# Side-chain replacements in a nanobody against a PadR family regulator

The target is a PadR family transcriptional regulator from Bacillaceae.

Target sequence: MDRELLKGSIEILLLSLLVEGDCYGYEMTKKLRILSEDAYHMNEGTLYPALKRLENKECVTSYWSQQPDGTRRKYYSITETGHKLLSEKLKNWKQINELIDRTLGGLA

Starting nanobody, numbered sequentially along its chain: QLQLVESGGGLVQAGGSMRLSCAASGTGHIVYYGWHRQAPGKQRELVAKIIDDVPLYDDSVKGRFTISRDNTKNTVYLQMNSLKVEDTAVYYCAARLNLPGSRIYWGQGTQVTVSS

Modelled complex:
Amino acid sequence: MDRELLKGSIEILLLSLLVEGDCYGYEMTKKLRILSEDAYHMNEGTLYPALKRLENKECVTSYWSQQPDGTRRKYYSITETGHKLLSEKLKNWKQINELIDRTLGGLA
Amino acid sequence: QLQLVESGGGLVQAGGSMRLSCAASGTGHIVYYGWHRQAPGKQRELVAKIIDDVPLYDDSVKGRFTISRDNTKNTVYLQMNSLKVEDTAVYYCAARLNLPGSRIYWGQGTQVTVSS
């Protein structure tokens, strides 16, 4: 997986994981590894600063949840602002893909 | 809480069209709708979803199916064109509220049968 290309998409990836349910950090990296067929392993040094940036933008919130075994996990939840940012970025991604298709002579 | 009720399924010939509807009732703002399907003996699979106002499709239905939503009716639609026998399945509506800790709500499903 091209790491420079992925840098620009980290926020999209994290927000997209949170659309269908709240997640904690390890769960997000595990889902990305599975979805990429083991091609992408996001480390904690990438994950948590990105989550902090999203939180500072009010695109996610976090909360602690006590598990049945007595441990606590920090869950992240996408906000309405986060949904709008994700939607905007998905539209931009679609526009970029359409432009690339046009410059390649409309091969789809 | 949400309650989801699908309608519009039935029998259709290959090459035909059908529109599914799913009406959501309850309180809260819905930011996510999805359509999934389950053929006999197979796992439930994603068909289409709409995040806010952005539709996304599985490759097997891209160009043939269109998901749309009407926020004034809290309803999501799936327009299915150029239907194939392999589209035969029970179709399920899914939705999620914009609340922390909220999970996906599911409808009861509607049968779509495509005959050749």

All structures and binding outcomes described here are computed predictions, not measurements.

1. With G101A in CDR3, the modelled interaction gets much weaker than in the starting nanobody, which stays the parent. Gly101 uses its backbone to hydrogen-bond to the target's Asp22, whereas the alanine variant cannot be placed reliably on the target. Glycine allows backbone shapes that other residues resist, and the loop may need one to reach Asp22.

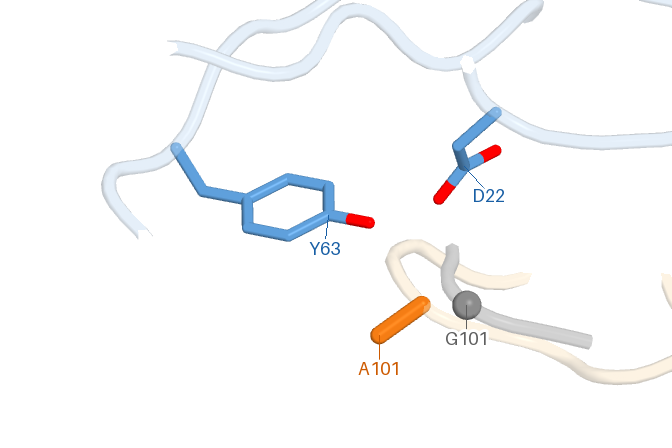
Close-up of G101A, with the old residue in gray, the new one in orange and target residues Asp22 and Tyr63 in blue. Here and below, any dashes link polar atoms that lie close in one sampled model; the discussion ignores those that don't recur across predictions.

2. K49N, in CDR2, ranks far worse than the parent. Lys49 forms a salt bridge with Glu20 in a loop of the target. Asparagine is shorter and uncharged, so it cannot supply that pairing, which probably explains why no convincing complex emerges.

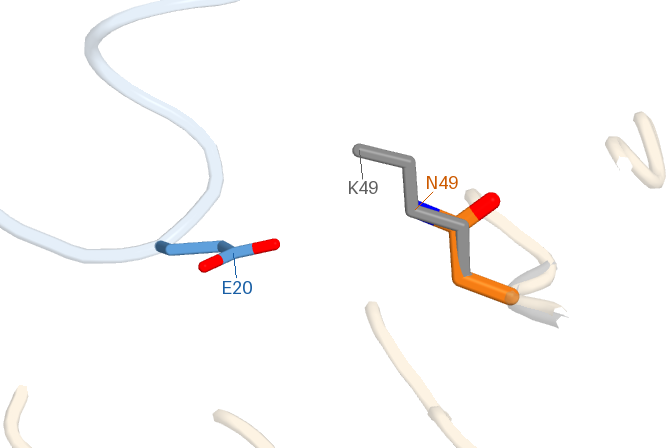
K49N beside target Glu20, with the variant laid onto the parent's pose.

3. The CDR3 replacement I104V is predicted to be tolerated, ranking about level with the parent. Both side chains rest against the target's Glu20, suggesting that the extra carbon of isoleucine adds little here. The parent keeps Ile104.

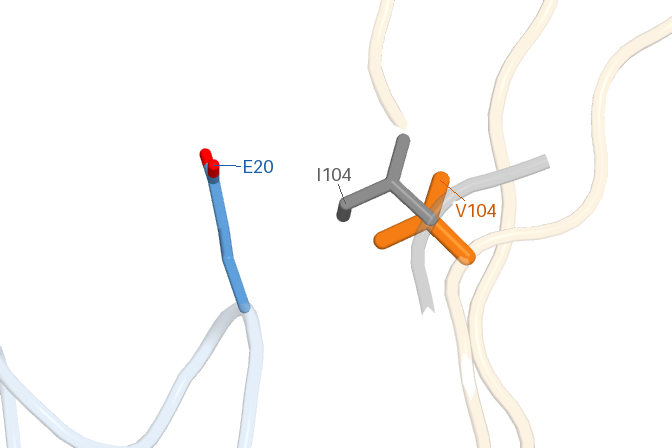
I104V next to Glu20 of the target.

4. Y32D, in CDR1, is predicted to be severely damaging. Tyr32 lies against target Val19 and Glu20 and hydrogen-bonds to the latter, while the variant has no dependable binding geometry. Aspartate removes the aromatic surface and would bring a negative charge close to Glu20, and either change could be responsible.

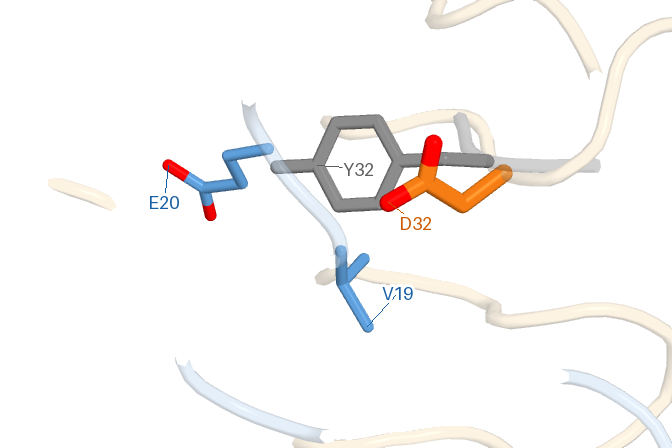
Y32D superimposed on the parent's pose, with target Val19 and Glu20.

5. After I51V in CDR2, the modelled interface deteriorates sharply. Ile51 touches the target's hydrophobic Val19 and Leu86, and with valine the nanobody's placement becomes uncertain. The same trimming is harmless at position 104, but this nonpolar patch appears to need the full reach of isoleucine.

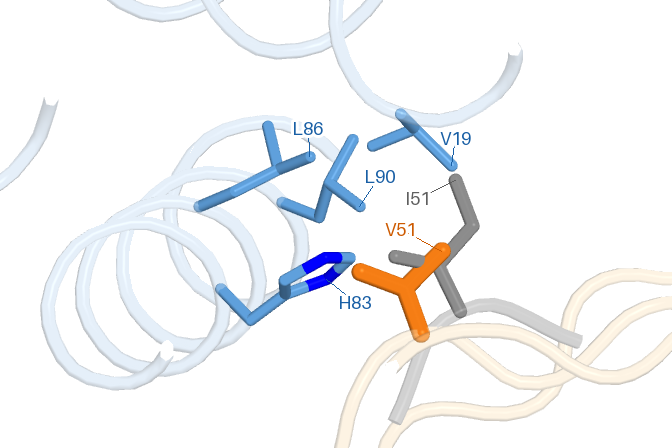
I51V among target residues Val19, His83, Leu86 and Leu90.

6. R96T, in CDR3, makes the modelled interaction much weaker. Arg96 hydrogen-bonds to the backbone of target Leu18 and Val19, lies along Val19, Glu20 and Gly21, and forms a salt bridge with Asp22. The variant yields no trustworthy complex, presumably because threonine has neither the length nor the charge to take over these roles.

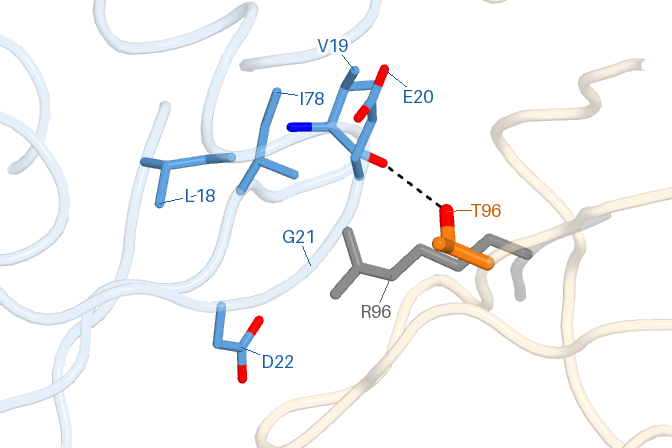
R96T with the target stretch from Leu18 to Asp22, and Ile78.

7. The variant carrying N98R in CDR3 ranks far worse. Asn98 sits against Glu80 on a target helix. Although arginine might seem a natural partner for glutamate, the predicted docking becomes unreliable, perhaps because the site cannot accommodate so long a side chain.

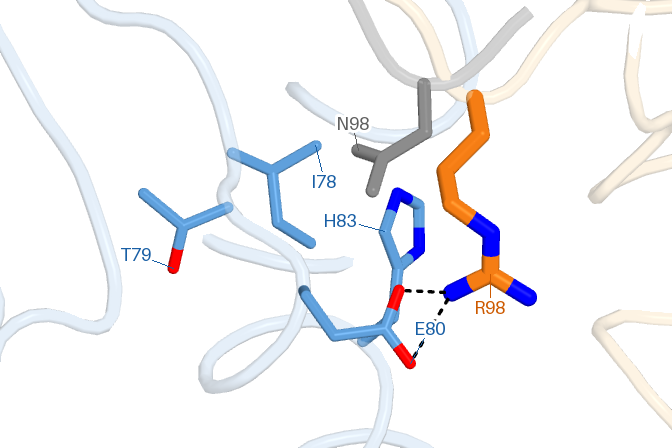
N98R near target Ile78, Thr79, Glu80 and His83.

8. P100S, also in CDR3, is predicted to be highly damaging, so the starting nanobody is still the parent. Pro100 nestles against the target's strand residues Tyr63 and Ser77, and the serine variant finds no well-defined position. Proline offers both a nonpolar ring and a restrained backbone, and losing either could unsettle the loop.

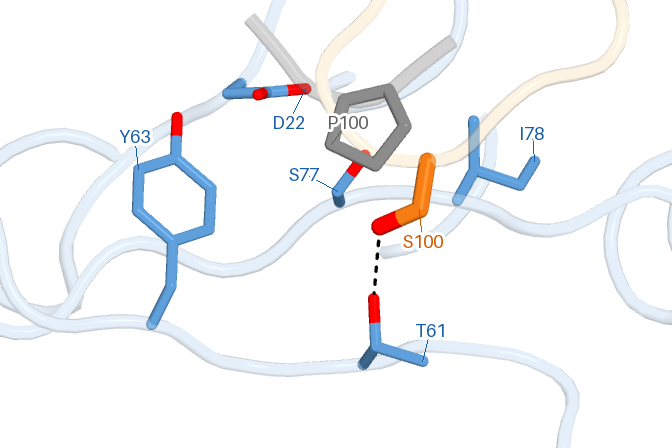
P100S with target residues including Thr61, Tyr63 and Ser77.

9. With V54Y in CDR2, the modelled interface improves, and this variant becomes the parent. Tyrosine meets the same target helix residues as valine does: Ser87, Leu90 and Lys91. Its broad ring probably covers them more fully. The nanobody's Asp52 also gains a salt bridge to target Lys84, which may contribute.

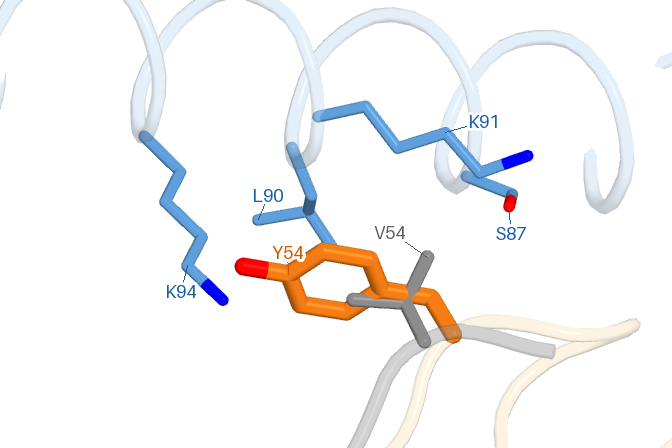
V54Y facing target Ser87, Leu90, Lys91 and Lys94.

10. D52W, in CDR2, ranks better and is carried forward alongside V54Y. Asp52 pairs with target Lys84, whereas tryptophan spreads across Glu80, His83, Lys84 and Ser87 on that helix. This wider coverage seems to outweigh the loss of both the salt bridge and a contact between nanobody His29 and target Glu80.

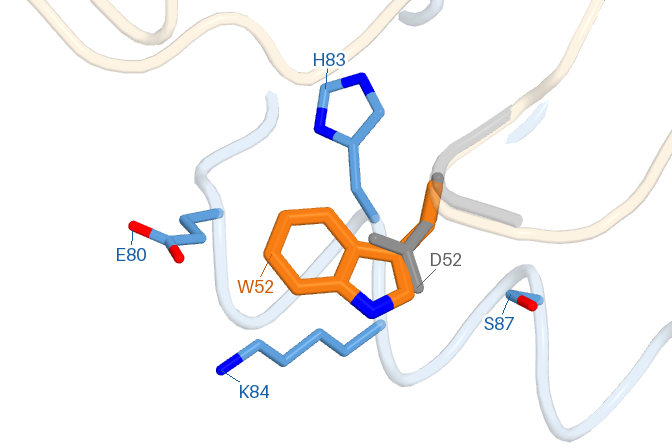
D52W alongside target Glu80, His83, Lys84 and Ser87.

11. The modelled interaction gets far weaker with N98P in CDR3. In the current parent, Asn98 touches target Thr79 and Glu80 and hydrogen-bonds to the Glu80 backbone. Proline cannot donate such a bond and may distort the loop, and the variant has no credible bound arrangement. Taken with N98R, this suggests that the position suits a compact polar residue.

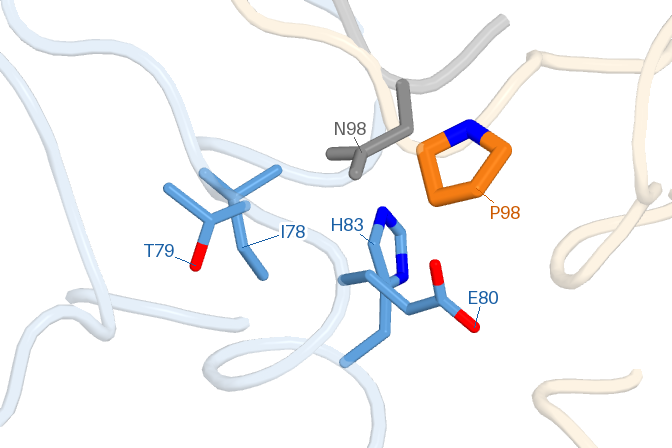
N98P near target Ile78, Thr79, Glu80 and His83.

12. L99R, in CDR3, leaves the ranking essentially unchanged and is not carried forward. Leucine and arginine each only graze the target's Ser77. Even a marked change in chemistry can evidently pass when the side chain takes so little part in the interface.

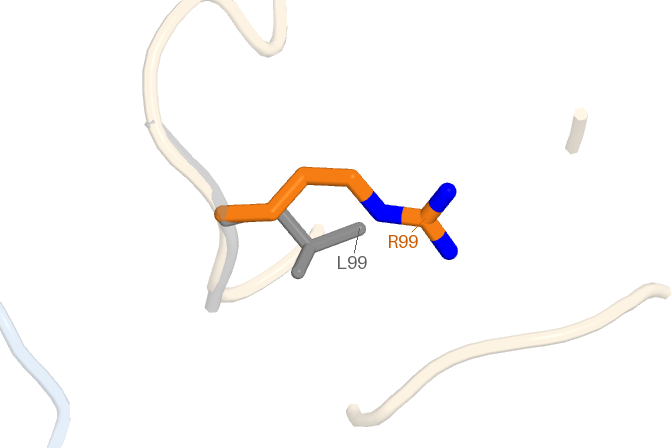
L99R, with no target residue near enough to be drawn.

13. Y54A, in CDR2, is predicted to be strongly damaging, and Tyr54 stays. Alanine still touches target Ser87, Leu90 and Lys91, and new backbone hydrogen bonds appear from Ala54 to Ser87 and from nanobody Gly101 to target Tyr63. The contacts alone therefore do not explain the drop. Since tyrosine outranks both valine and alanine, the amount of helix surface covered may be what matters.

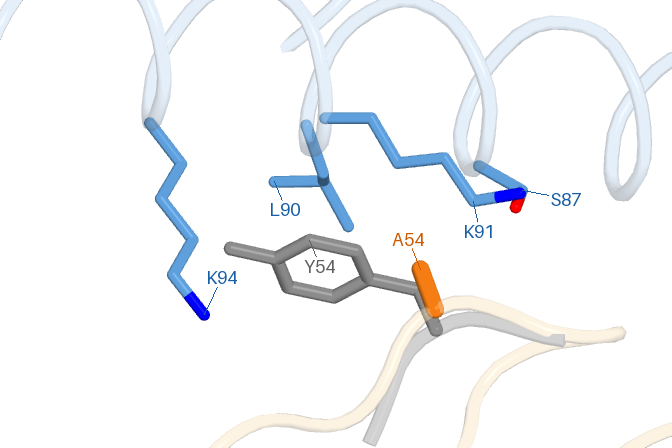
Y54A facing target Ser87, Leu90, Lys91 and Lys94.

14. With V31H in CDR1, the modelled interface deteriorates greatly. Val31 lies against the target's Glu80 and His83, and the histidine variant cannot be docked with any certainty. Its ring may be too bulky for a patch that the nanobody's Trp52 also contacts.

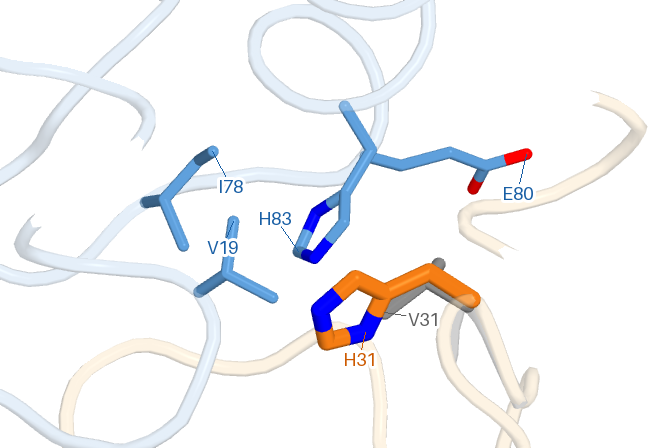
V31H overlaid on the parent's pose, with target Val19, Ile78, Glu80 and His83.

15. V31S, at the same position, is predicted to be advantageous and joins the parent. Serine keeps the contact with target His83 but not the one with Glu80, and nanobody Asn98 loses its hydrogen bond to the Glu80 backbone, so that bond appears dispensable. These losses do not account for the gain, although a smaller side chain may ease crowding.

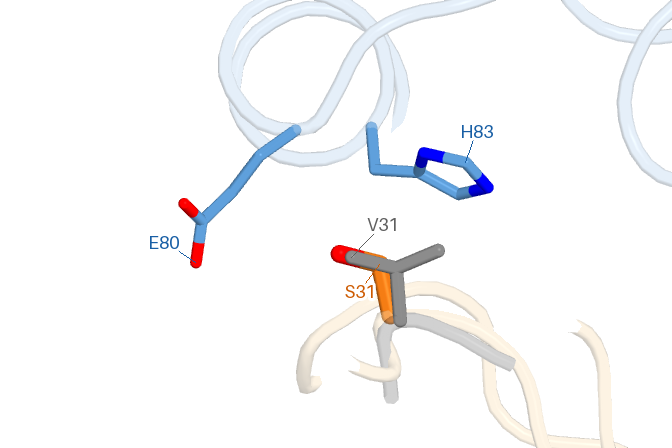
V31S beside target Glu80 and His83.

16. S31N ranks far worse than the new parent, which retains serine. Ser31 touches target His83, while the asparagine variant has no reliable placement. Asparagine is polar too, so size is the likelier explanation: serine is the smallest of the residues compared here and ranks best.

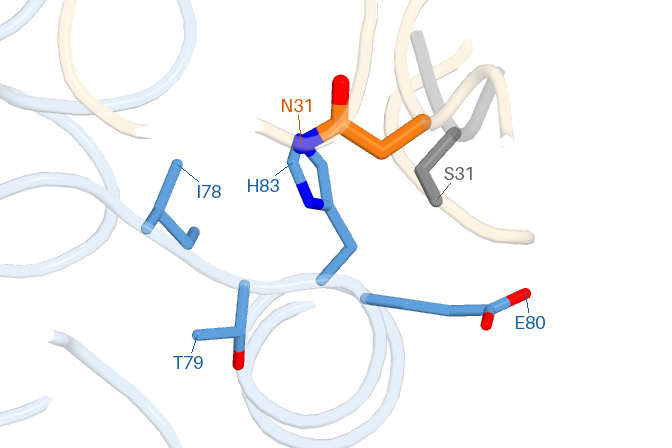
S31N laid onto the parent's pose, with target Ile78, Thr79, Glu80 and His83.

The best design combines V31S, D52W and V54Y. It ranks far better than the starting nanobody, and its interface is predicted with confidence.

Final sequence: QLQLVESGGGLVQAGGSMRLSCAASGTGHISYYGWHRQAPGKQRELVAKIIWDYPLYDDSVKGRFTISRDNTKNTVYLQMNSLKVEDTAVYYCAARLNLPGSRIYWGQGTQVTVSS

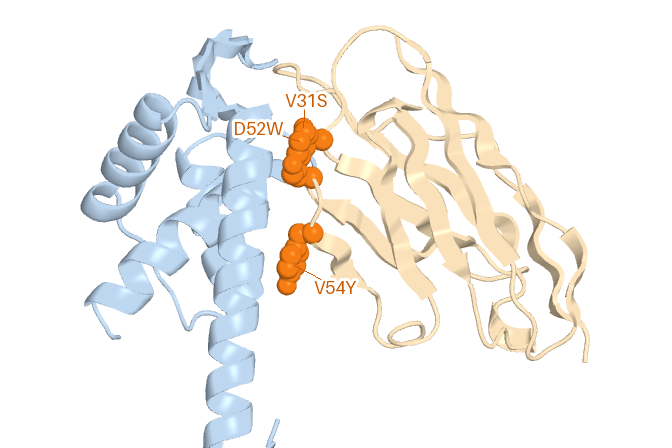
The final complex, with the target in pale blue, the nanobody in pale orange and the side chains changed by V31S, D52W and V54Y as orange spheres.

Around the target's acidic loop, from Glu20 to Asp22, the predictions favor long, positively charged side chains and hydrogen-bonding partners. The nanobody's Lys49 and Tyr32 engage Glu20, while its Arg96 and the backbone of Gly101 engage Asp22. Nonpolar contacts nearby also appear important, with Ile51 against target Val19 and Leu86, and Pro100 against target Tyr63 and Ser77.

Along the target's helical surface, from Glu80 to Lys94, the predictions favor large aromatic residues at nanobody positions 52 and 54, a small serine at 31 and asparagine at 98. The nanobody's Asp53 also bonds to target Ser87 and Lys91, though no replacement tests its importance. Positions 99 and 104 tolerate the replacements tried. The changes to avoid, by these predictions, are removing the positive charges at 49 and 96, placing an acid at 32, shrinking 51 or 54, enlarging 31, putting arginine or proline at 98, and disturbing the Pro100–Gly101 pair.